The target is an SMI1/KNR4 family protein from Polyangia, possibly a single domain of it: MAKNRIYAACEAMDDDFNFFRGGPPGAAAIAALEAELGRPLPPGHRELVAAAGCVAVVANDKVWPAPQAYEIRPRWQMIRGLELFGVAPSGHPLELAGKRAELVELTEDEDLIPLGKVIGVNRWLCADVDGDVQWWEQDEGAFVDGVVEAVEEFLDQLAKDKQKIKKEGVQRS

The starting binder is a nanobody (VHH), numbered sequentially along its chain: EVQLVESGGGLVQTGDSLRLSCAASGSDISNKDMAWFRQAPGKQRELVARVTSDNEAHYADFAKVRFTISRDTAKQTVYLQMSSLRPEDTAVYYCAVLINGRKYWGQGTQVTVSS

Folding the sequences together gives this model.
Amino acid sequence: MAKNRIYAACEAMDDDFNFFRGGPPGAAAIAALEAELGRPLPPGHRELVAAAGCVAVVANDKVWPAPQAYEIRPRWQMIRGLELFGVAPSGHPLELAGKRAELVELTEDEDLIPLGKVIGVNRWLCADVDGDVQWWEQDEGAFVDGVVEAVEEFLDQLAKDKQKIKKEGVQRS
Amino acid sequence: EVQLVESGGGLVQTGDSLRLSCAASGSDISNKDMAWFRQAPGKQRELVARVTSDNEAHYADFAKVRFTISRDTAKQTVYLQMSSLRPEDTAVYYCAVLINGRKYWGQGTQVTVSS
Repeated sequence: MAKNRIYAACEAMDDDFNFFRGGPPGAAAIAALEAELGRPLPPGHRELVAAAGCVAVVANDKVWPAPQAYEIRPRWQMIRGLELFGVAPSGHPLELAGKRAELVELTEDEDLIPLGKVIGVNRWLCADVDGDVQWWEQDEGAFVDGVVEAVEEFLDQLAKDKQKIKKEGVQRS
Repeated sequence: EVQLVESGGGLVQTGDSLRLSCAASGSDISNKDMAWFRQAPGKQRELVARVTSDNEAHYADFAKVRFTISRDTAKQTVYLQMSSLRPEDTAVYYCAVLINGRKYWGQGTQVTVSS
């Protein structure tokens, strides 16, 4: 499995997406995060953190308008991006350590580590104590083949959905 | 409490077929994400195949052609049909289920493939 495949997949998204990237942290910052978590970050994700700290990819509002707070759309049209957490400056919304408490509140499981979150819905990419990765949403878990595979599959579908939005526009209720 | 019991492992020869079973009790697994993993000695455990809540099957690359996962909801059992077995398939095979985002393991069943 090639290092930085997640970063490359994010970078390959076209100009209809905004691609935020942090900065590569030093090895000490990664080690400190893993010590705080009590275990290593999963393969693929650790390499992303080493390369970029954290990232987010989100559809451009001009192409795919963000829903208003109480707007109802088909669920797939709510899914506009992905945040991948990691090492980030104190107070940054993509800092993994800061997201852990939120995930514990949602799952009631202190052993899940937040790797990322879908933008638009409350779906999380999580690692368990065995290092196995799942999508979690509304008390439902779904196994994934690995972090790289999950992110690549998600971004591929997101790009297809964006093309559909460009052709047909968003459906409003 | 969900319990998973794997069976069907054993010693077989290269080229043989084998069907593993994972019987579930204590929870209804009809619409749950379930998977087979394997772990060879000295190696990391790896996903082999999974069946989604909607009964779609997904496979690791090494398994796509030779292995089939299926679920029998009436028997509350998940199967792994393995064909064209090779020595590198030698491992302990584990069944797992996600219930409310929590993973539960079976005890595992040994598969040994001789040349």

The site centers on target strand residues, including Q134, W136, G141, A142 and F143, with aspartates such as D128, D130, D132 and D145 around them and a helical stretch nearby. Every structure and binding effect described here is predicted by computation, not measured. Each trial swaps binder residues in the parent, the best design so far.

What happens with D33->Y + K103->R? In CDR1, D33 touches the target's A142 and hydrogen-bonds to the F143 backbone. In CDR3, K103 forms salt bridges with the target's D128, D130 and D132 and lies against F143. The pair is predicted to diminish binding sharply, and the variant cannot be placed reliably. Both side chains grow, so crowding is plausible, but neither swap can be singled out.

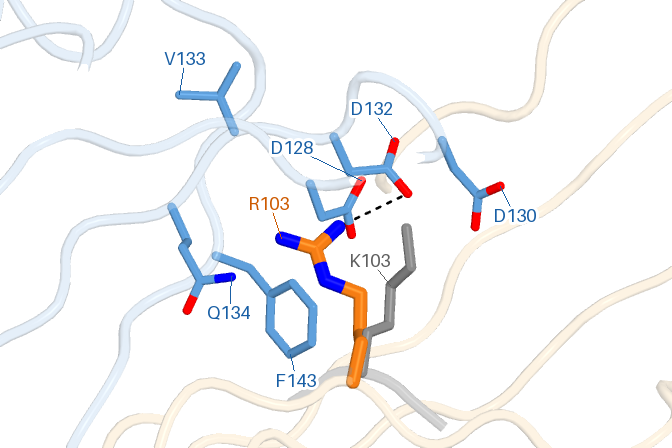
K103->R beside the target's D128, D130, D132 and F143, with the old side chain gray, the new one orange and target residues blue. In every panel, a dashed line is a polar contact in that particular model; the discussion ignores those that don't recur across predictions.

How does L98->F fare? L98, in CDR3, rests against the target's Q134, G141, A142 and F143. Predicted binding is weaker. F98 keeps those neighbors, but the binder's R50 trades its salt bridge with D145 for one with E153, G101 loses its hydrogen bond to Q134, and K103 loses its bridge to D130. The larger ring probably nudges the binder out of position.

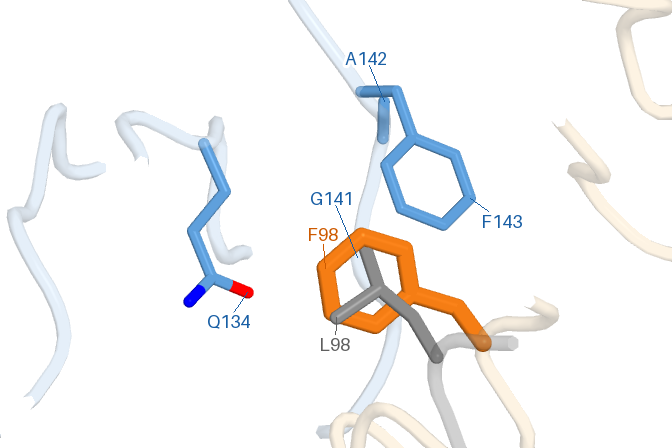
L98->F among the target's Q134, G141, A142 and F143.

What about A35->L + K103->R? A35, in CDR1, sits against the target's F143, as does K103 beside its aspartate partners. This combination is computed to be highly unfavorable, and no dependable binding arrangement emerges. Leucine may not fit against the ring, though the accompanying arginine could equally be responsible.

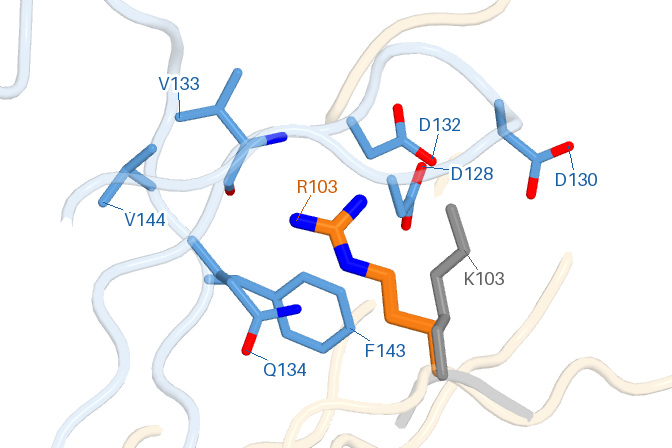
K103->R near the target's D128, D130, D132 and F143, with the variant laid onto the parent's pose.

What does K103->P do? The lysine offers its positive charge to the target's D128, D130 and D132. Predicted affinity falls steeply, leaving the binder's position uncertain. Proline has neither the charge nor the reach for those salt bridges, and it may also distort the CDR3 backbone.

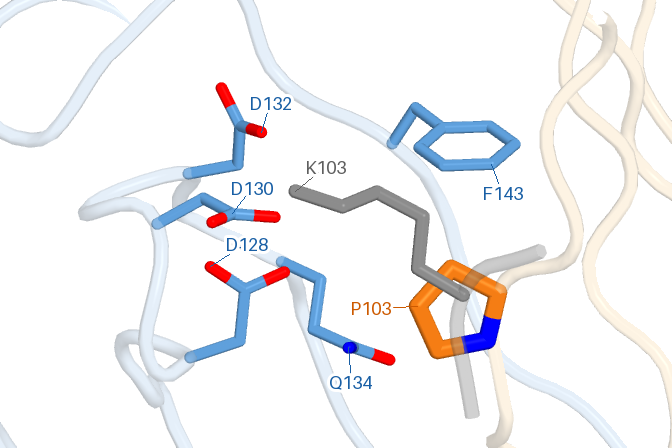
K103->P with the target's D128, D130, D132, Q134 and F143.

And A35->S? The alanine's methyl group touches the target's F143. The swap is predicted to destabilize the complex severely, with no trustworthy pose to inspect. Serine adds only a hydroxyl, so the likely problem is a polar group that gives up water and finds no partner beside the aromatic ring.

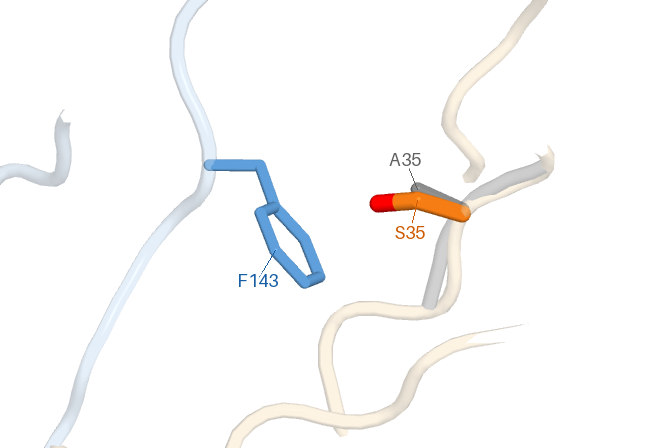
A35->S beside the target's F143, with the variant laid onto the parent's pose.

What comes of L98->Y + G101->L? L98 covers the target's Q134 and G141 through F143, while G101, also in CDR3, hydrogen-bonds to Q134 through its backbone. Together the swaps are predicted to diminish binding, and the placement becomes unreliable. Tyrosine may crowd position 98 as phenylalanine seems to, but its effect cannot be separated from the leucine's.

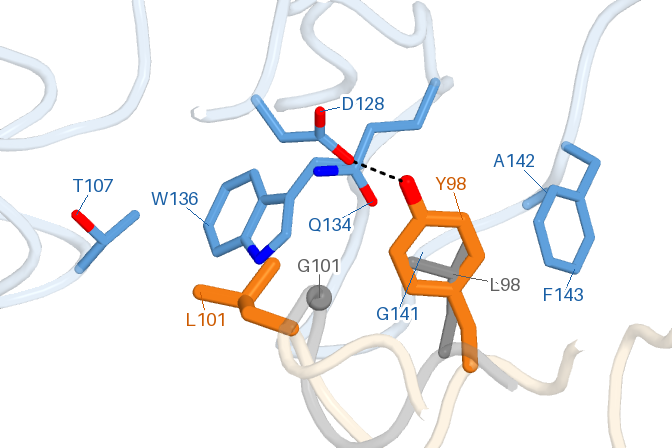
L98->Y + G101->L near the target's T107, Q134, W136 and F143.

How does K103->H compare with the parent? K103 reaches past the target's F143 to the cluster of D128, D130 and D132. Predicted binding is much weaker, and the binder finds no convincing position. Histidine is shorter and mostly uncharged at neutral pH. Taken with proline, this suggests that the cluster needs a long, positively charged side chain.

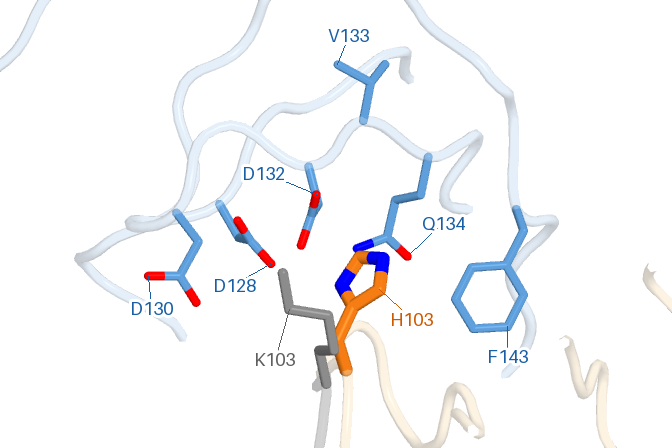
K103->H facing the target's D128, D130, D132 and F143.

What is the effect of G101->W? Having no side chain, G101 engages the target only through its backbone hydrogen bond to Q134. The swap is predicted to boost binding, and this variant becomes the parent. W101 keeps that bond, contacts the target's T107, D109, L112, W136 and D139, and hydrogen-bonds to D109. The binder's N100 also gains a backbone-to-backbone bond with G141. The broad indole ring probably helps by covering partly hydrophobic surface that glycine leaves unused.

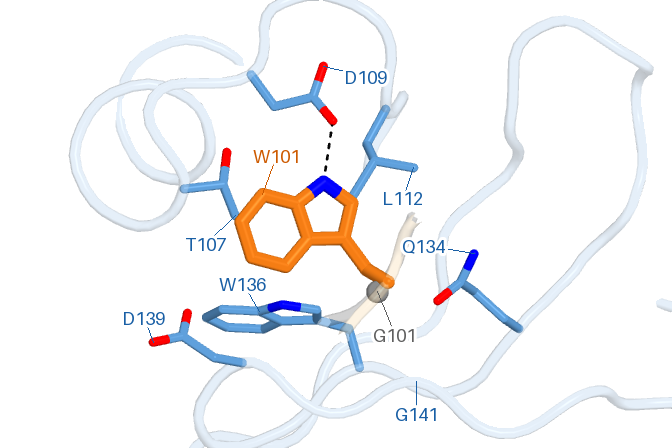
G101->W among the target's T107, D109, L112, Q134, W136 and D139.

What happens with I99->M? This CDR3 isoleucine makes no consistent contact with the target. Predicted affinity rises substantially, and the swap is carried forward. M99 only grazes the target's W136 and D139, which hardly explains the gain. Around it, the binder's L98 reaches W136, D33 reaches G141, and N100 moves its backbone bond from G141 to D139. Meanwhile, L47 leaves the target's D145 and W101 loses its bond to D109. An unbranched, flexible residue may let the loop settle more comfortably.

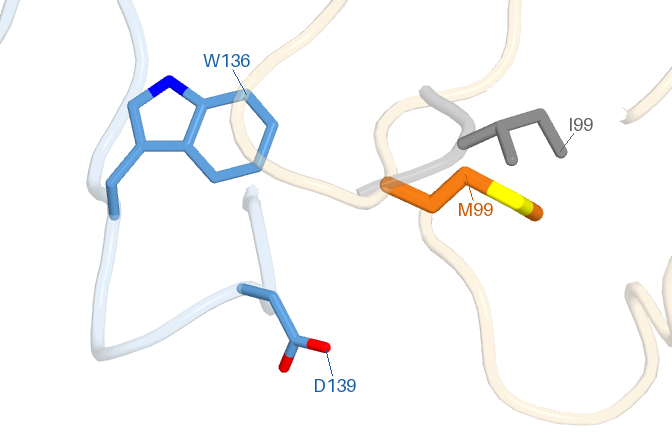
I99->M near the target's W136 and D139.

What about D33->S + N100->S? D33 now touches the target's G141, A142 and F143 and bonds to the F143 backbone, while N100 pairs backbone to backbone with D139. The pair is predicted to stabilize the complex, and both swaps enter the parent. The serines keep both hydrogen bonds, and S33 otherwise touches only A142. Removing a negative charge near so acidic a surface could help, but the trial does not show which swap matters.

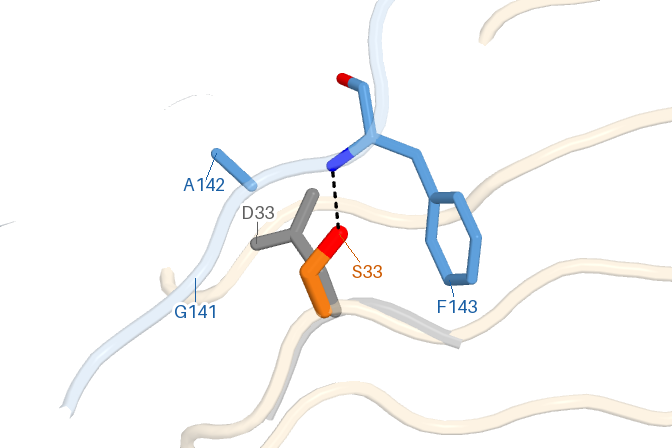
D33->S beside the target's G141, A142 and F143.

How does S33->T fare? S33 lies against the target's A142 and hydrogen-bonds to the F143 backbone. Predicted affinity falls a long way. T33 touches G141, A142 and F143, but the hydrogen bond is gone. The extra methyl group probably turns the hydroxyl away from its partner, and wider contact does not compensate.

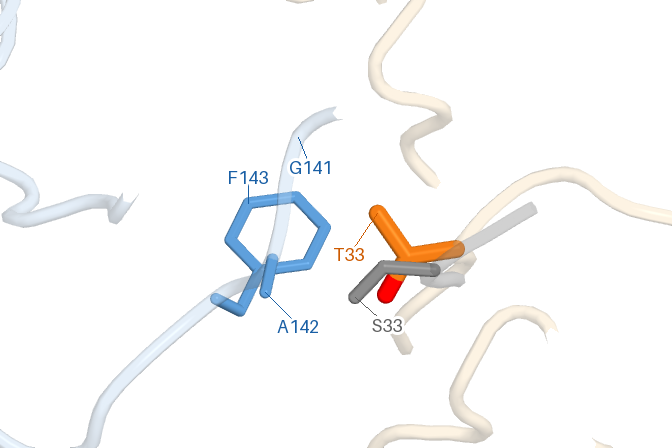
S33->T against the target's G141, A142 and F143.

What does L98->I do? In the current parent, L98 nestles among the target's Q134, W136, G141, A142 and F143. The swap is computed to be unfavorable. I98 touches the same residues, so the contacts do not explain the loss. The two side chains are equal in size, which suggests a subtle mismatch of shape.

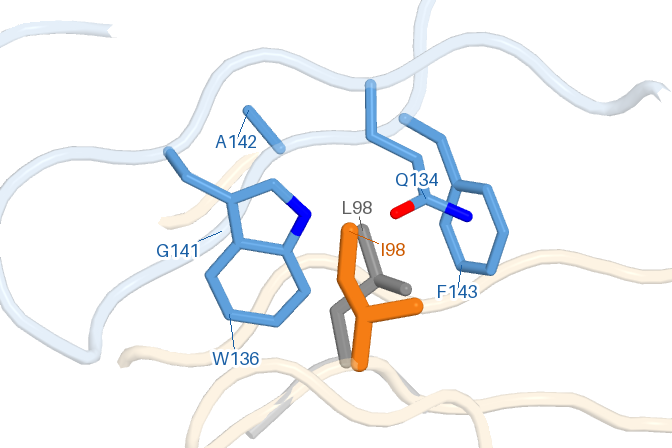
L98->I among the target's Q134, W136, G141, A142 and F143.

And S33->N? The serine meets the target at A142 and bonds to the backbone of F143. With asparagine, predicted binding is weaker. N33 hydrogen-bonds to the backbones of both G141 and F143 and touches G141 and A142, so the added contacts bring no net benefit. A larger side chain may be awkward to fit this close to the strand.

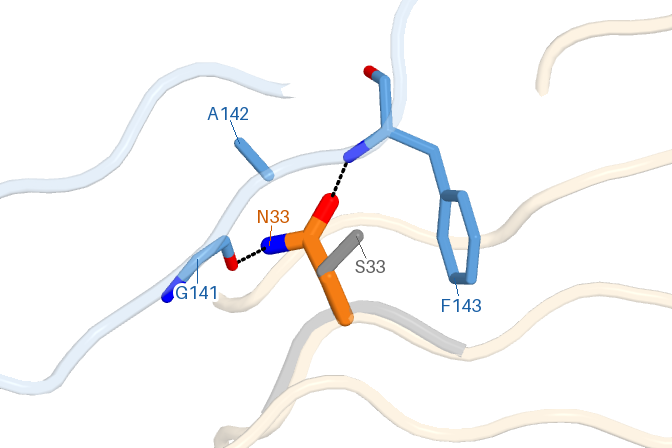
S33->N next to the target's G141, A142 and F143.

What comes of S100->G? S100 holds the target's D139 through a backbone-to-backbone hydrogen bond. Predicted binding is essentially unchanged, and the parent keeps its serine. G100 makes the same bond, as asparagine does, so this position seems to contribute mainly through its backbone.

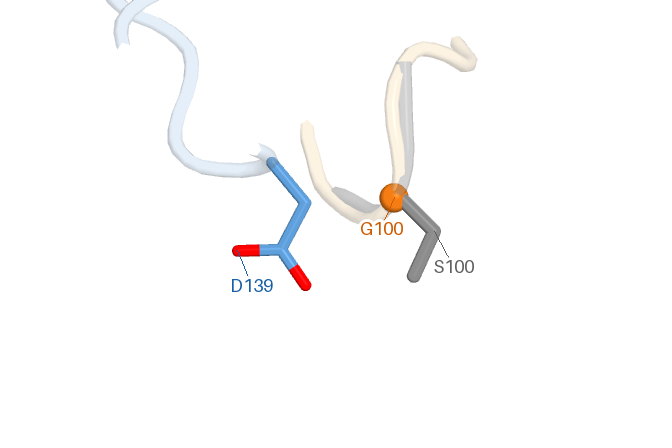
S100->G beside the target's D139.

What is the effect of L98->V? The leucine contacts the target's Q134, W136, G141, A142 and F143. The swap is computed to be about neutral, and the parent stays as it is. V98 keeps all those neighbors, and the binder's K103 gains close contact with D130. Valine branches next to the backbone just as isoleucine does, so branching alone cannot explain isoleucine's result. The placement of its extra carbon is a likelier cause.

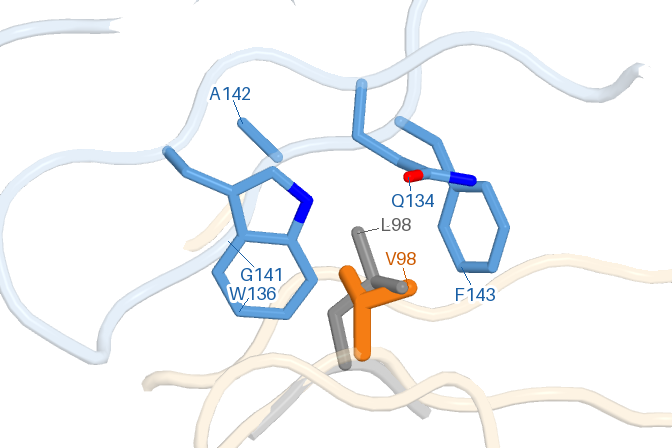
L98->V among the target's Q134, W136, G141, A142 and F143.

The best design overall carries D33->S + I99->M + N100->S + G101->W. Its interface is modeled with confidence, and its predicted binding is far stronger than that of the starting nanobody: EVQLVESGGGLVQTGDSLRLSCAASGSDISNKSMAWFRQAPGKQRELVARVTSDNEAHYADFAKVRFTISRDTAKQTVYLQMSSLRPEDTAVYYCAVLMSWRKYWGQGTQVTVSS

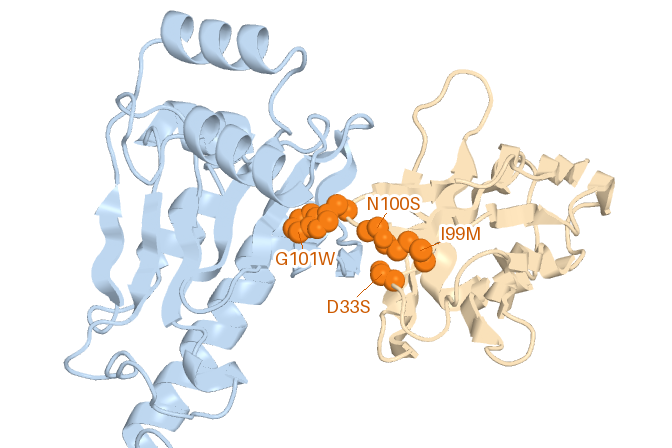
The whole final complex, with the target pale blue, the binder pale orange and side chains that differ from the start as orange spheres.

What does this target want from a binder? The predictions favor a close, largely nonpolar fit around the target's F143, supplied by the binder's A35, F37, A96 and L98. The binder's R50 and S33 hydrogen-bond to the F143 backbone. On the acidic surroundings, the binder's K103 pairs with D128, D130 and D132, R50 pairs with D145, and W105 hydrogen-bonds to D130.

In CDR3, the predictions favor leucine or valine at 98, methionine over isoleucine at 99, and a backbone at 100 that can pair with the target's D139. They also favor tryptophan at 101, which in the final design contacts the target's L103, L106, T107, L112, W136 and Q138 and bonds to the Q138 backbone.

They argue against threonine or asparagine in place of the small serine at 33, a hydroxyl at 35, phenylalanine or isoleucine at 98, and giving up the long, charged side chain at binder position 103. Arginine there appears only alongside other swaps, in pairs predicted to bind much more weakly, so its own effect remains unknown.